# A nanobody against a YdhG-like domain

An arginine in a loop of the target is the landmark of this site: the starting nanobody gathers part of CDR3 around it and hydrogen-bonds to its backbone. The target is a YdhG-like domain-containing protein from an unclassified Chloroflexota bacterium. All the structures and binding outcomes here are predicted by computation, and none has been measured.

Target sequence: MPTPASVEEYIAALPEAQRGPLQQLRAAVVGAAPEATEVITYQMPGLRLDDRFLVSYAAYRRHYSLFPASDAVVETLGDEVRPYLAGRGTIRFPADRPIPVDLVRRIVEVRLREHAAHGRRR

Starting nanobody: QVQLVESGGGSVQAGGSLRLSCAASGKTSSLAVMGWFRQAPGKEREGVAALWGDGGVTYYADSVKGRFTVSLDNAKNTVYLQMNSLKPEDTALYYCAAKGPPGADVLAASEYDYWGQGTQVTVSA

Folding the sequences together gives this model.
């Protein structure tokens, strides 16, 4: 499978039913991290900040995933995020329900704080 | 193609420390996750620790939290596992593993594409 050249190309290749929901996920992610750069990474859409990985996200047959579900995300958001945790490191939003965009923004905000702290611990 | 080579295994008394290294070569820029797994005789391979992205996010099995630290040296494409306060139950063959796109569980061995040959860690009472 070829790696898409852009987030727009990634979305254009999705089944029609998934394009709207993925654009909503994208908008929430990008809006929460306005200084980050959109990239294709790991064959999926993502953001980098200060040349370091921040988040990535993707559409699958029955869900949308947001990565990573770090310990900081889980500890900070607790019961609010727990219904969406899948395995270690993954957040899944079922495709049969609206994506909780306010929760997505809060997840990215935790990642921003964690990302800033990691950069200072060099 | 990615190749992984572990080193640093050995024998140590309980309470001791070891540092394992995993040198990665090949198309390493495409790897989302690198991890350490272990297998004791008669047991299934289990996830120990993993690094996400370029080293900023780490995960640990509950049995090793606070004792083991995983880290990345980007300049050397090398992942380390610092193992402190070792216990006899840590005795196992330790494997380095890597995967491209992320999956569901960073400590699930079935999701990993590339594996090293393993390095033995033996912890005596």
């Amino acid at each position: 499978m070829p790696t898409p050249a852009s987030v727009e190309e990634y979305i254009a290749a999705l089944p029609e039913a998934q394009r709207g929901p993925l654009q909503q996920l994208r908008a929430a992610v990008v809006g929460a991290a306005p200084e980050a750069t959109e990239v294709i990474t790991y064959q999926m859409p993502g953001l980098r900040l200060d040349d370091r990985f921040l988040v990535s996200y993707a559409a699958y047959r029955r869900h949308y995933s947001l990565f990573p579900a770090s310990d900081a995300v889980v500890e900070t958001l607790g019961d609010e995020v727990r219904p969406y945790l899948a395995g270690r490191g993954t957040i899944r939003f079922p495709a049969d329900r609206p994506i909780p965009v306010d929760l997505v923004r809060r997840i990215v905000e935790v990642r921003l704080r964690e990302h800033a702290a990691h950069g200072r611990r060099r | 193609q990615v190749q992984l080579v572990e080193s640093g295994g050995g024998s140590v008394q309980a309470g001791g420390s070891l540092r394992l290294s995993c040198a990665a070569s090949g198309k390493t820029s495409s790897l989302a996750v690198m991890g350490w797994f272990r297998q004791a005789p008669g047991k299934e391979r289990e996830g120990v620790a993993a690094l996400w992205g370029d080293g900023g996010v780490t995960y640990y099995a509950d049995s090793v939290k606070g004792r083991f630290t995983v880290s990345l040296d980007n300049a050397k494409n090398t992942v380390y596992l610092q193992m402190n306060s070792l216990k006899p139950e840590d005795t196992a063959l330790y494997y380095c593993a890597a995967k491209g796109p992320p999956g569901a569980d960073v400590l699930a061995a079935s999701e990993y594409d590339y594996w090293g040959q393993g390095t033995q860690v033996t912890v005596s009472a």

Numbering is sequential along each chain, with no antibody scheme applied. The arginine is the target's Arg88, and the binder's Tyr59, Asp105, Val106 and Leu107 all lie against it. Nearby, the binder's Ala32, Trp52 and Pro102 cover a largely aromatic patch formed by target Tyr42, Met44, Phe53, Phe67 and Pro68. Each variant is made from the best design so far and compared with it.

## D54F

The binder's Asp54, in CDR2, only grazes target Arg52 and Phe53. Changing it to phenylalanine is predicted to destabilize the complex, so the starting design stays.

The new ring packs on target Tyr42, and binder Ala104 gains a backbone hydrogen bond to target Arg88. These additions do not explain a loss, but removing a negative charge near target Arg48 and Arg52 may cost more than they return.

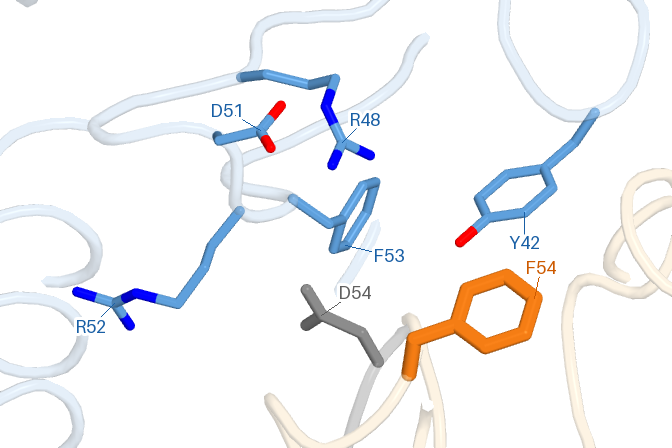
D54F near target Tyr42, Arg48, Arg52 and Phe53, with the old side chain in gray, the new one in orange and target residues in blue. Here and below, any dashes link polar atoms that lie close in one sampled model; some don't hold up in repeat predictions, and the text doesn't count them.

## G55M and Y59A

Both mutations fall in CDR2, where Gly55 has no lasting contact and Tyr59 rests on target Arg88 and Gly89. The pair gives a large predicted loss and is dropped.

The nanobody no longer docks in any reliable way. Alanine would remove the ring covering the arginine loop, and methionine could strain a glycine-rich turn, so either may be responsible.

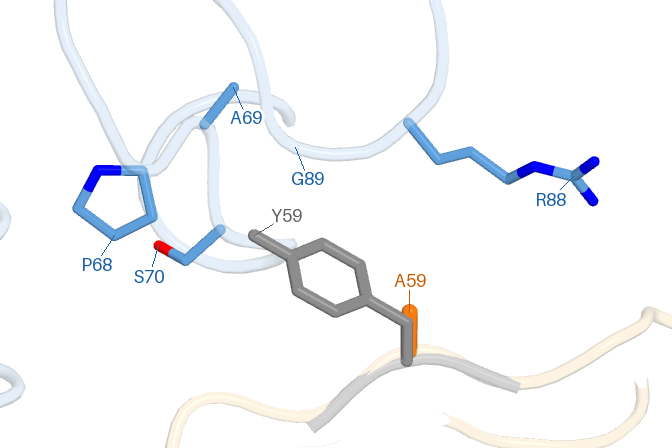
Y59A overlaid on the earlier pose, near target Ser70, Arg88 and Gly89.

## G56K

Gly56 of CDR2 just brushes target His118, on a helix. With lysine here, the nanobody is predicted to bind much worse, and glycine stays.

No dependable pose emerges. The turn may need backbone angles that glycine adopts easily, and a positive charge is probably unwelcome near target Arg52.

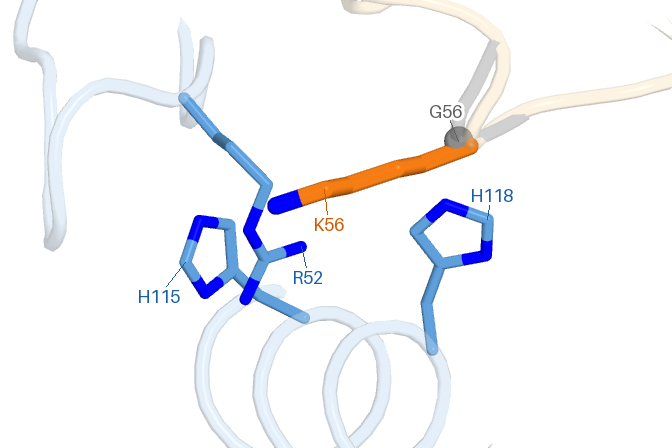
G56K overlaid on the earlier pose, near target Arg52, His115 and His118.

## D105R

In CDR3, Asp105 lies against target Gly87 and Arg88 and hydrogen-bonds to the Arg88 backbone. Arginine in its place is predicted to destabilize the complex severely and is not kept.

The binding mode becomes uncertain. A likely reason is that a short hydrogen-bond acceptor has given way to a long cation, right beside the target's own arginine.

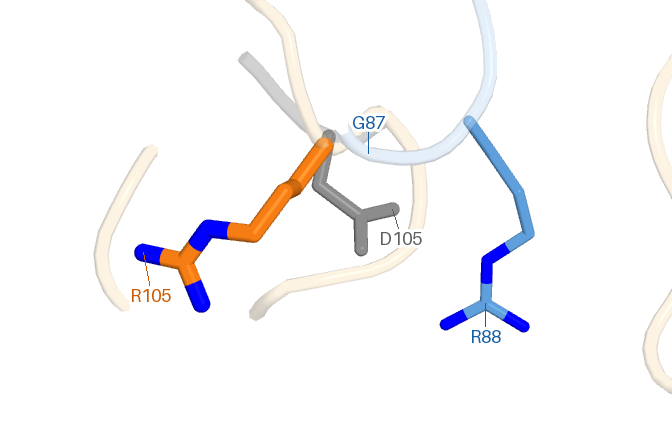
D105R overlaid on the earlier pose, beside target Gly87 and Arg88.

## W52F

The binder's Trp52, in CDR2, sits on target Phe53, Phe67 and Pro68. Phenylalanine brings a predicted gain, and this variant becomes the best design so far.

The smaller ring touches the same residues, so the contacts alone do not explain the improvement. It may simply fit the patch with less crowding than the indole.

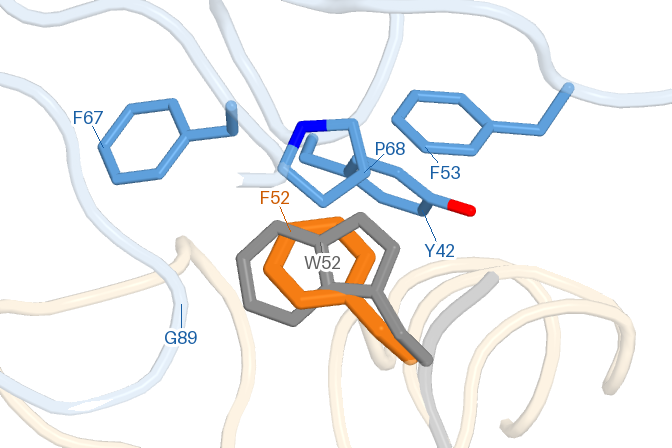
W52F among target Tyr42, Phe53, Phe67 and Pro68.

## P102I

Pro102 of CDR3 nestles against target Tyr42, Met44 and Phe67. The isoleucine variant is predicted to bind worse, and proline remains.

Isoleucine holds on to Phe67 alone. Elsewhere, binder Asp54 forms a salt bridge with target Arg48 and binder Ala104 a backbone hydrogen bond with target Arg88, but these apparently do not make up for losing proline's compact fit.

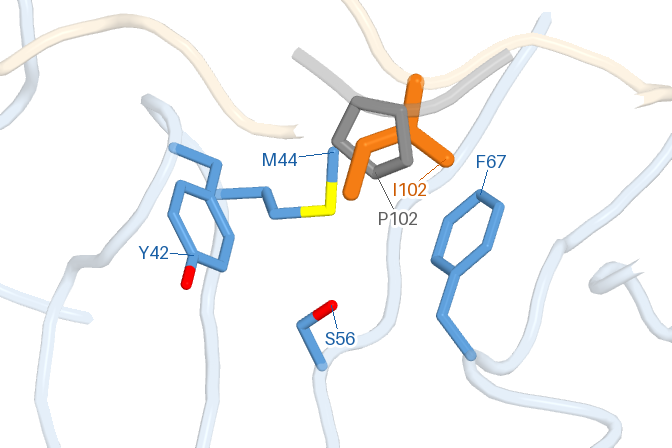
P102I beside target Tyr42, Met44 and Phe67.

## A32I and P101R

Ala32 in CDR1 contacts target Tyr42, while Pro101 in CDR3 skims target Tyr42, Gln43 and Met44. Mutating them to isoleucine and arginine is a predicted loss, and neither change is carried forward.

Ile32 still meets Tyr42, whereas Arg101 finds no stable partner. The extra bulk thus buys no new interaction, though the cost cannot be assigned to one mutation.

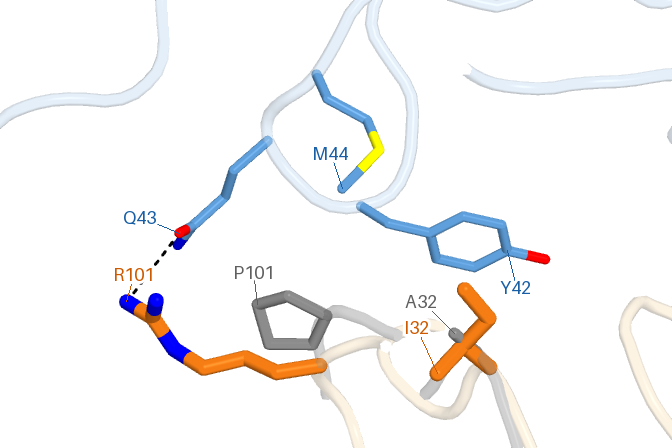
A32I and P101R near target Tyr42, Gln43 and Met44.

## P102L

Leucine now replaces the CDR3 proline that packs against target Tyr42, Met44 and Phe67. This is predicted to destabilize the complex, and Pro102 is retained.

Leucine preserves all of those contacts, and binder Asp54 again pairs with target Arg48. Since hydrophobic contact is evidently not enough, I suspect that proline also helps by fixing the shape of the loop.

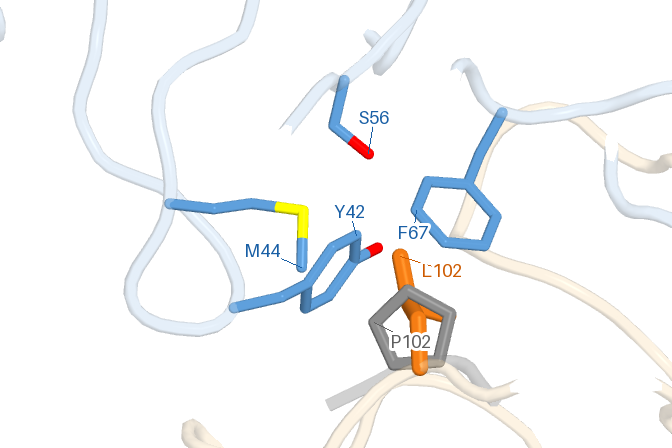
P102L beside target Tyr42, Met44 and Phe67.

## D105F and L107Y

These mutations put aromatic rings into CDR3, where Asp105 touches target Gly87 and Arg88 and Leu107 leans on Arg88. The predicted loss is large, and both are discarded.

No clear docking is found. Aromatic rings can stack on arginine, but here they may crowd the loop, and the aspartate's complementary charge is gone as well.

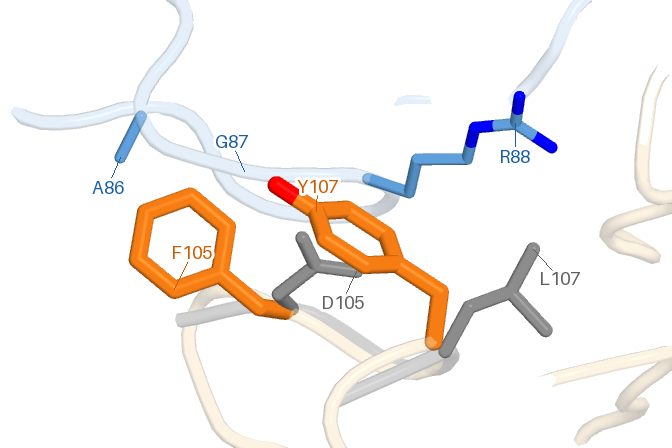
D105F and L107Y overlaid on the earlier pose, near target Ala86, Gly87 and Arg88.

## P102Y and D105A

This variant alters both Pro102, on target Tyr42, Met44 and Phe67, and Asp105, on target Gly87 and Arg88. It is predicted to bind far worse and is set aside.

The nanobody shifts to another pose, in which its Tyr102 hydrogen-bonds to target Arg111 and Glu114 and packs on His118, while its Ala105 has no consistent contact. Disturbing both CDR3 footholds at once probably releases the original arrangement.

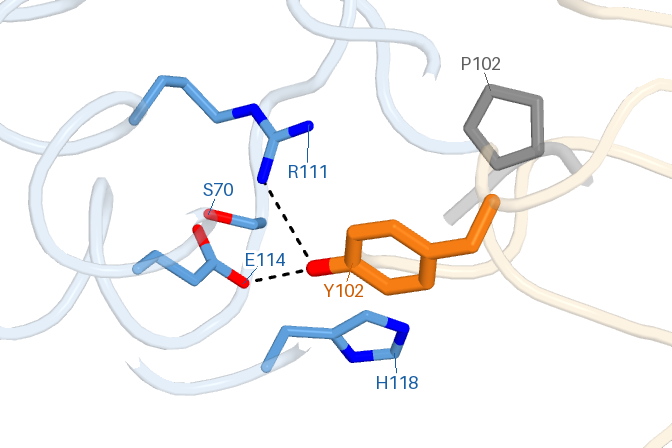
P102Y with target Ser70, Arg111, Glu114 and His118, the old binder superposed on the variant's pose.

## L107P

Leu107 of CDR3 rests against target Arg88. Proline here is predicted to destabilize the complex sharply, so leucine stays.

The nanobody cannot be placed with confidence. Proline has less reach and restricts the backbone, which could distort neighboring binder Val106 and its main-chain hydrogen bond to Arg88.

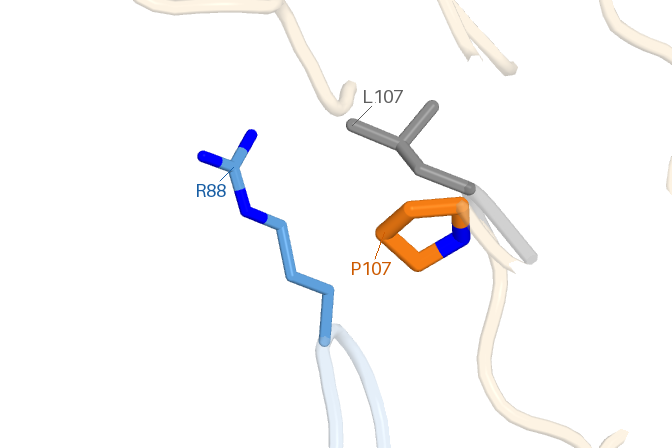
L107P overlaid on the earlier pose, beside target Arg88.

## G53P

The binder's Gly53, in CDR2, makes only glancing contact with target Tyr42 and Phe53. Substituting proline produces a large predicted loss, and glycine is kept.

Pro53 has no regular contact, and its neighbors rearrange. Binder Asp54 gains a salt bridge to target Arg48 and packing on target Phe53, and the binder's Gly55 backbone bonds to target His118. However, binder Phe52 leaves target Phe67, and binder Val57 leaves target Pro68. Losing glycine seems to reshape CDR2 at the expense of its hydrophobic packing.

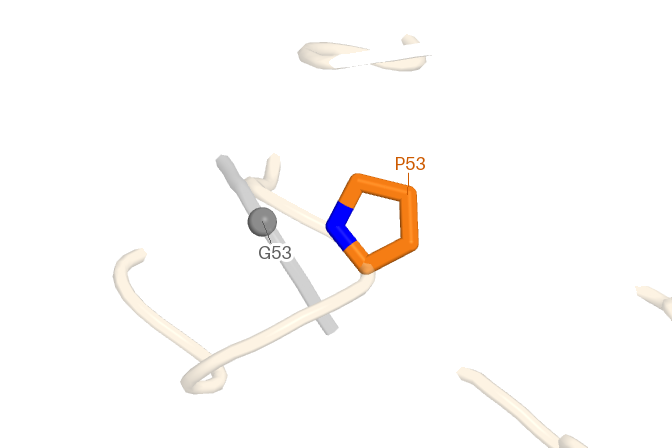
G53P, with the old binder superposed on the variant's pose and no target residue close enough to draw.

## A32V

Here the CDR1 alanine against target Tyr42 is mutated on its own. With valine the design is predicted to bind much worse, so Ala32 remains.

There is no trustworthy pose. A branched side chain may fit poorly here, but size alone is not the explanation, because the larger isoleucine still docked when paired with P101R.

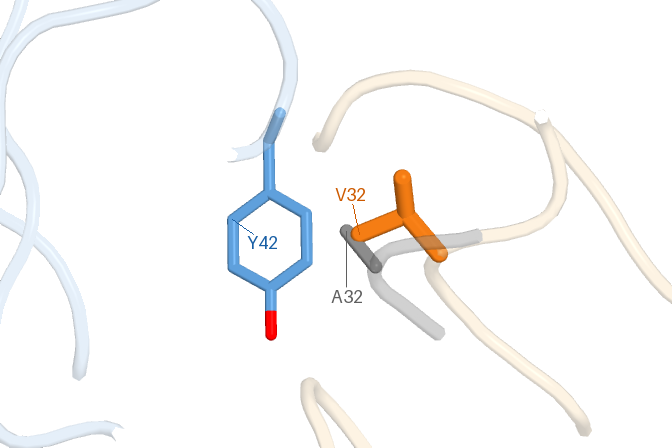
A32V beside target Tyr42.

## A104P

Ala104 of CDR3 hydrogen-bonds through its backbone to target Thr90. Proline is predicted to stabilize the complex, and it joins Phe52 in the best design so far.

The bond to Thr90 survives, and no new contact accounts for the gain. Proline plausibly holds this part of CDR3 in a shape already suited to binding.

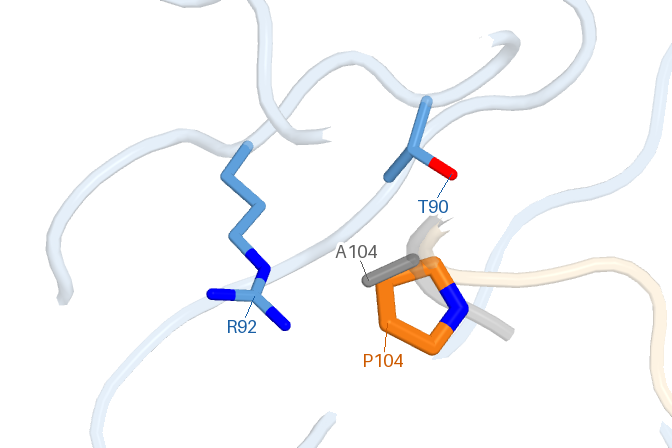
A104P near target Thr90 and Arg92.

## G53N and Y59Q

In CDR2, Gly53 lightly touches target Tyr42, while Tyr59 now hydrogen-bonds to the backbone of target Ala69 and packs on Ser70, Arg88 and Gly89. Asparagine and glutamine at these positions give a heavy predicted loss and are not adopted.

The pose is unresolved. Glutamine can form hydrogen bonds but lacks tyrosine's flat face, and binder position 53 may again need glycine. The pair does not separate these effects.

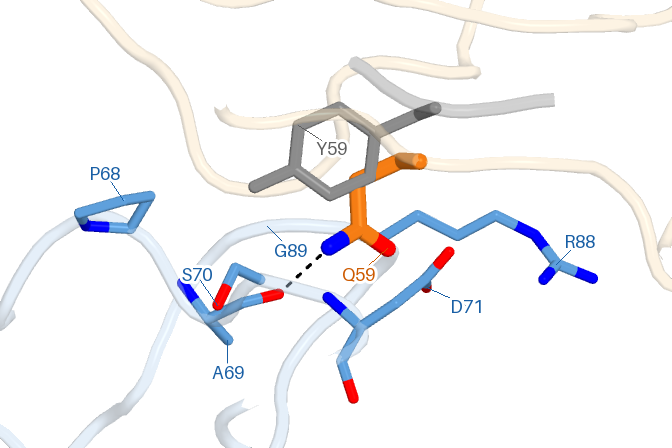
Y59Q near target Ala69, Ser70, Arg88 and Gly89.

## P102S and V106M

Within CDR3, Pro102 contacts target Tyr42, Met44 and Phe67, and Val106 packs on target Arg88 and bonds to it backbone to backbone. The double mutant is predicted to bind worse, leaving the best design so far unchanged.

Ser102 moves to target Tyr60, and Met106 keeps the backbone bond but packs on target Gly89. Binder Pro101 takes up target Tyr42 and Met44, and binder Pro104 reaches target Ala86. The loop appears to slip, consistent with a shaping role for Pro102, although methionine may contribute.

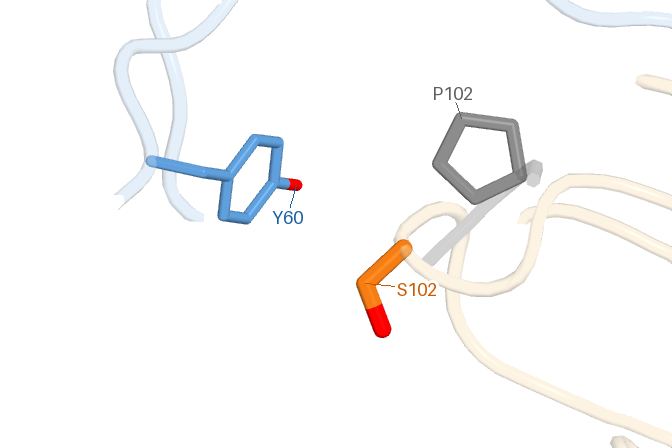
P102S beside target Tyr60, the old binder superposed on the variant's pose.

## V57I and P101Q

At this stage Val57 in CDR2 touches only target Ser70, and Pro101 in CDR3 has no persistent contact. Isoleucine and glutamine together yield a predicted gain, and both enter the best design so far.

Ile57 reaches target Phe53, Pro68, Ser70 and Arg111, suggesting that its extra carbon fills spare room. Gln101 hydrogen-bonds to target Gln43 and the Tyr42 backbone, and binder Phe52 adds packing on Tyr42. Either mutation could supply the benefit.

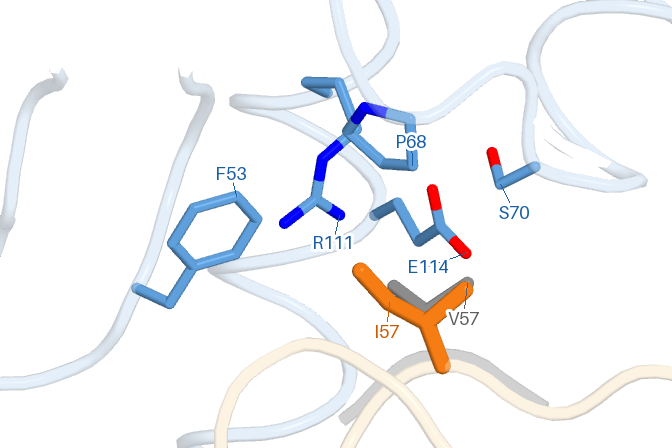
V57I among target Phe53, Pro68, Ser70 and Arg111.

## Q101L

Leucine replaces the CDR3 glutamine that hydrogen-bonds to target Gln43 and the Tyr42 backbone. Predicted binding is essentially unchanged, and Gln101 stays.

Leu101 merely grazes target Tyr42, Gln43 and Met44, so the glutamine's hydrogen bonds seem to add little. That hints at Ile57 as the source of the previous gain, though V57I was never tested alone.

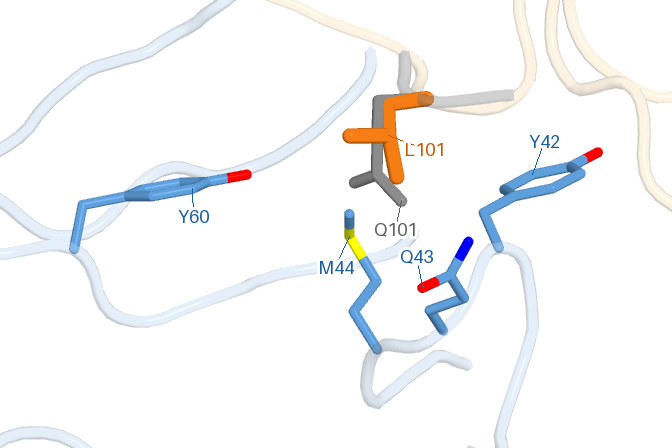
Q101L near target Tyr42, Gln43 and Met44.

## W52F, V57I, P101Q and A104P together

The best design overall carries these four mutations. It is predicted to bind far better than the starting nanobody, with a confidently modelled interface.

Final nanobody: QVQLVESGGGSVQAGGSLRLSCAASGKTSSLAVMGWFRQAPGKEREGVAALFGDGGITYYADSVKGRFTVSLDNAKNTVYLQMNSLKPEDTALYYCAAKGQPGPDVLAASEYDYWGQGTQVTVSA

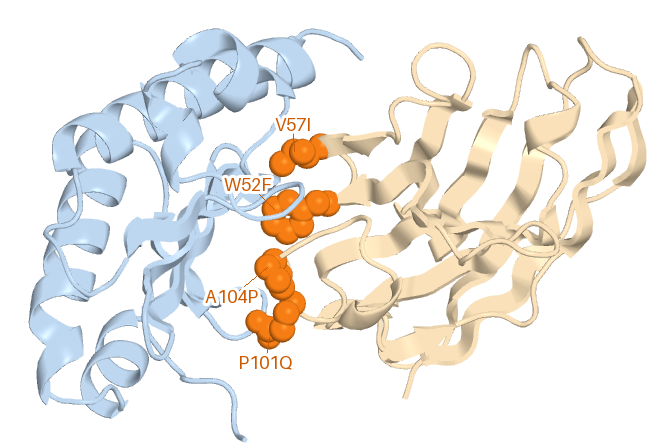
The final complex, with the target in pale blue, the binder in pale orange and the side chains that differ from the start as orange spheres.

## What this target wants

On the target's aromatic patch, the predictions favor compact hydrophobic side chains from the binder: phenylalanine at 52, proline at 102 and alanine at 32, probably helped by isoleucine at 57. Binder position 101 accepts glutamine or leucine about equally.

Around target Arg88, they favor keeping the binder's acidic Asp105, aliphatic Val106 and Leu107, and aromatic Tyr59, although Tyr59 and Val106 were only changed alongside other residues. Backbone hydrogen bonds run through this region, including one from binder framework Tyr60 to Arg88 and one from binder Pro104 to target Thr90. In CDR2, the predictions prefer glycine at 53 and 56, and aspartate at 54, which forms a salt bridge with target Arg48 in the final model.

The changes to avoid in the binder are positive charge at 56 or 105, valine at 32, replacement of Pro102, and proline at 53 or 107. Proline is favored at 104, where it leaves the existing backbone bond intact. Added contacts are an unreliable guide on this surface, since several variants gain them and are still predicted to bind worse.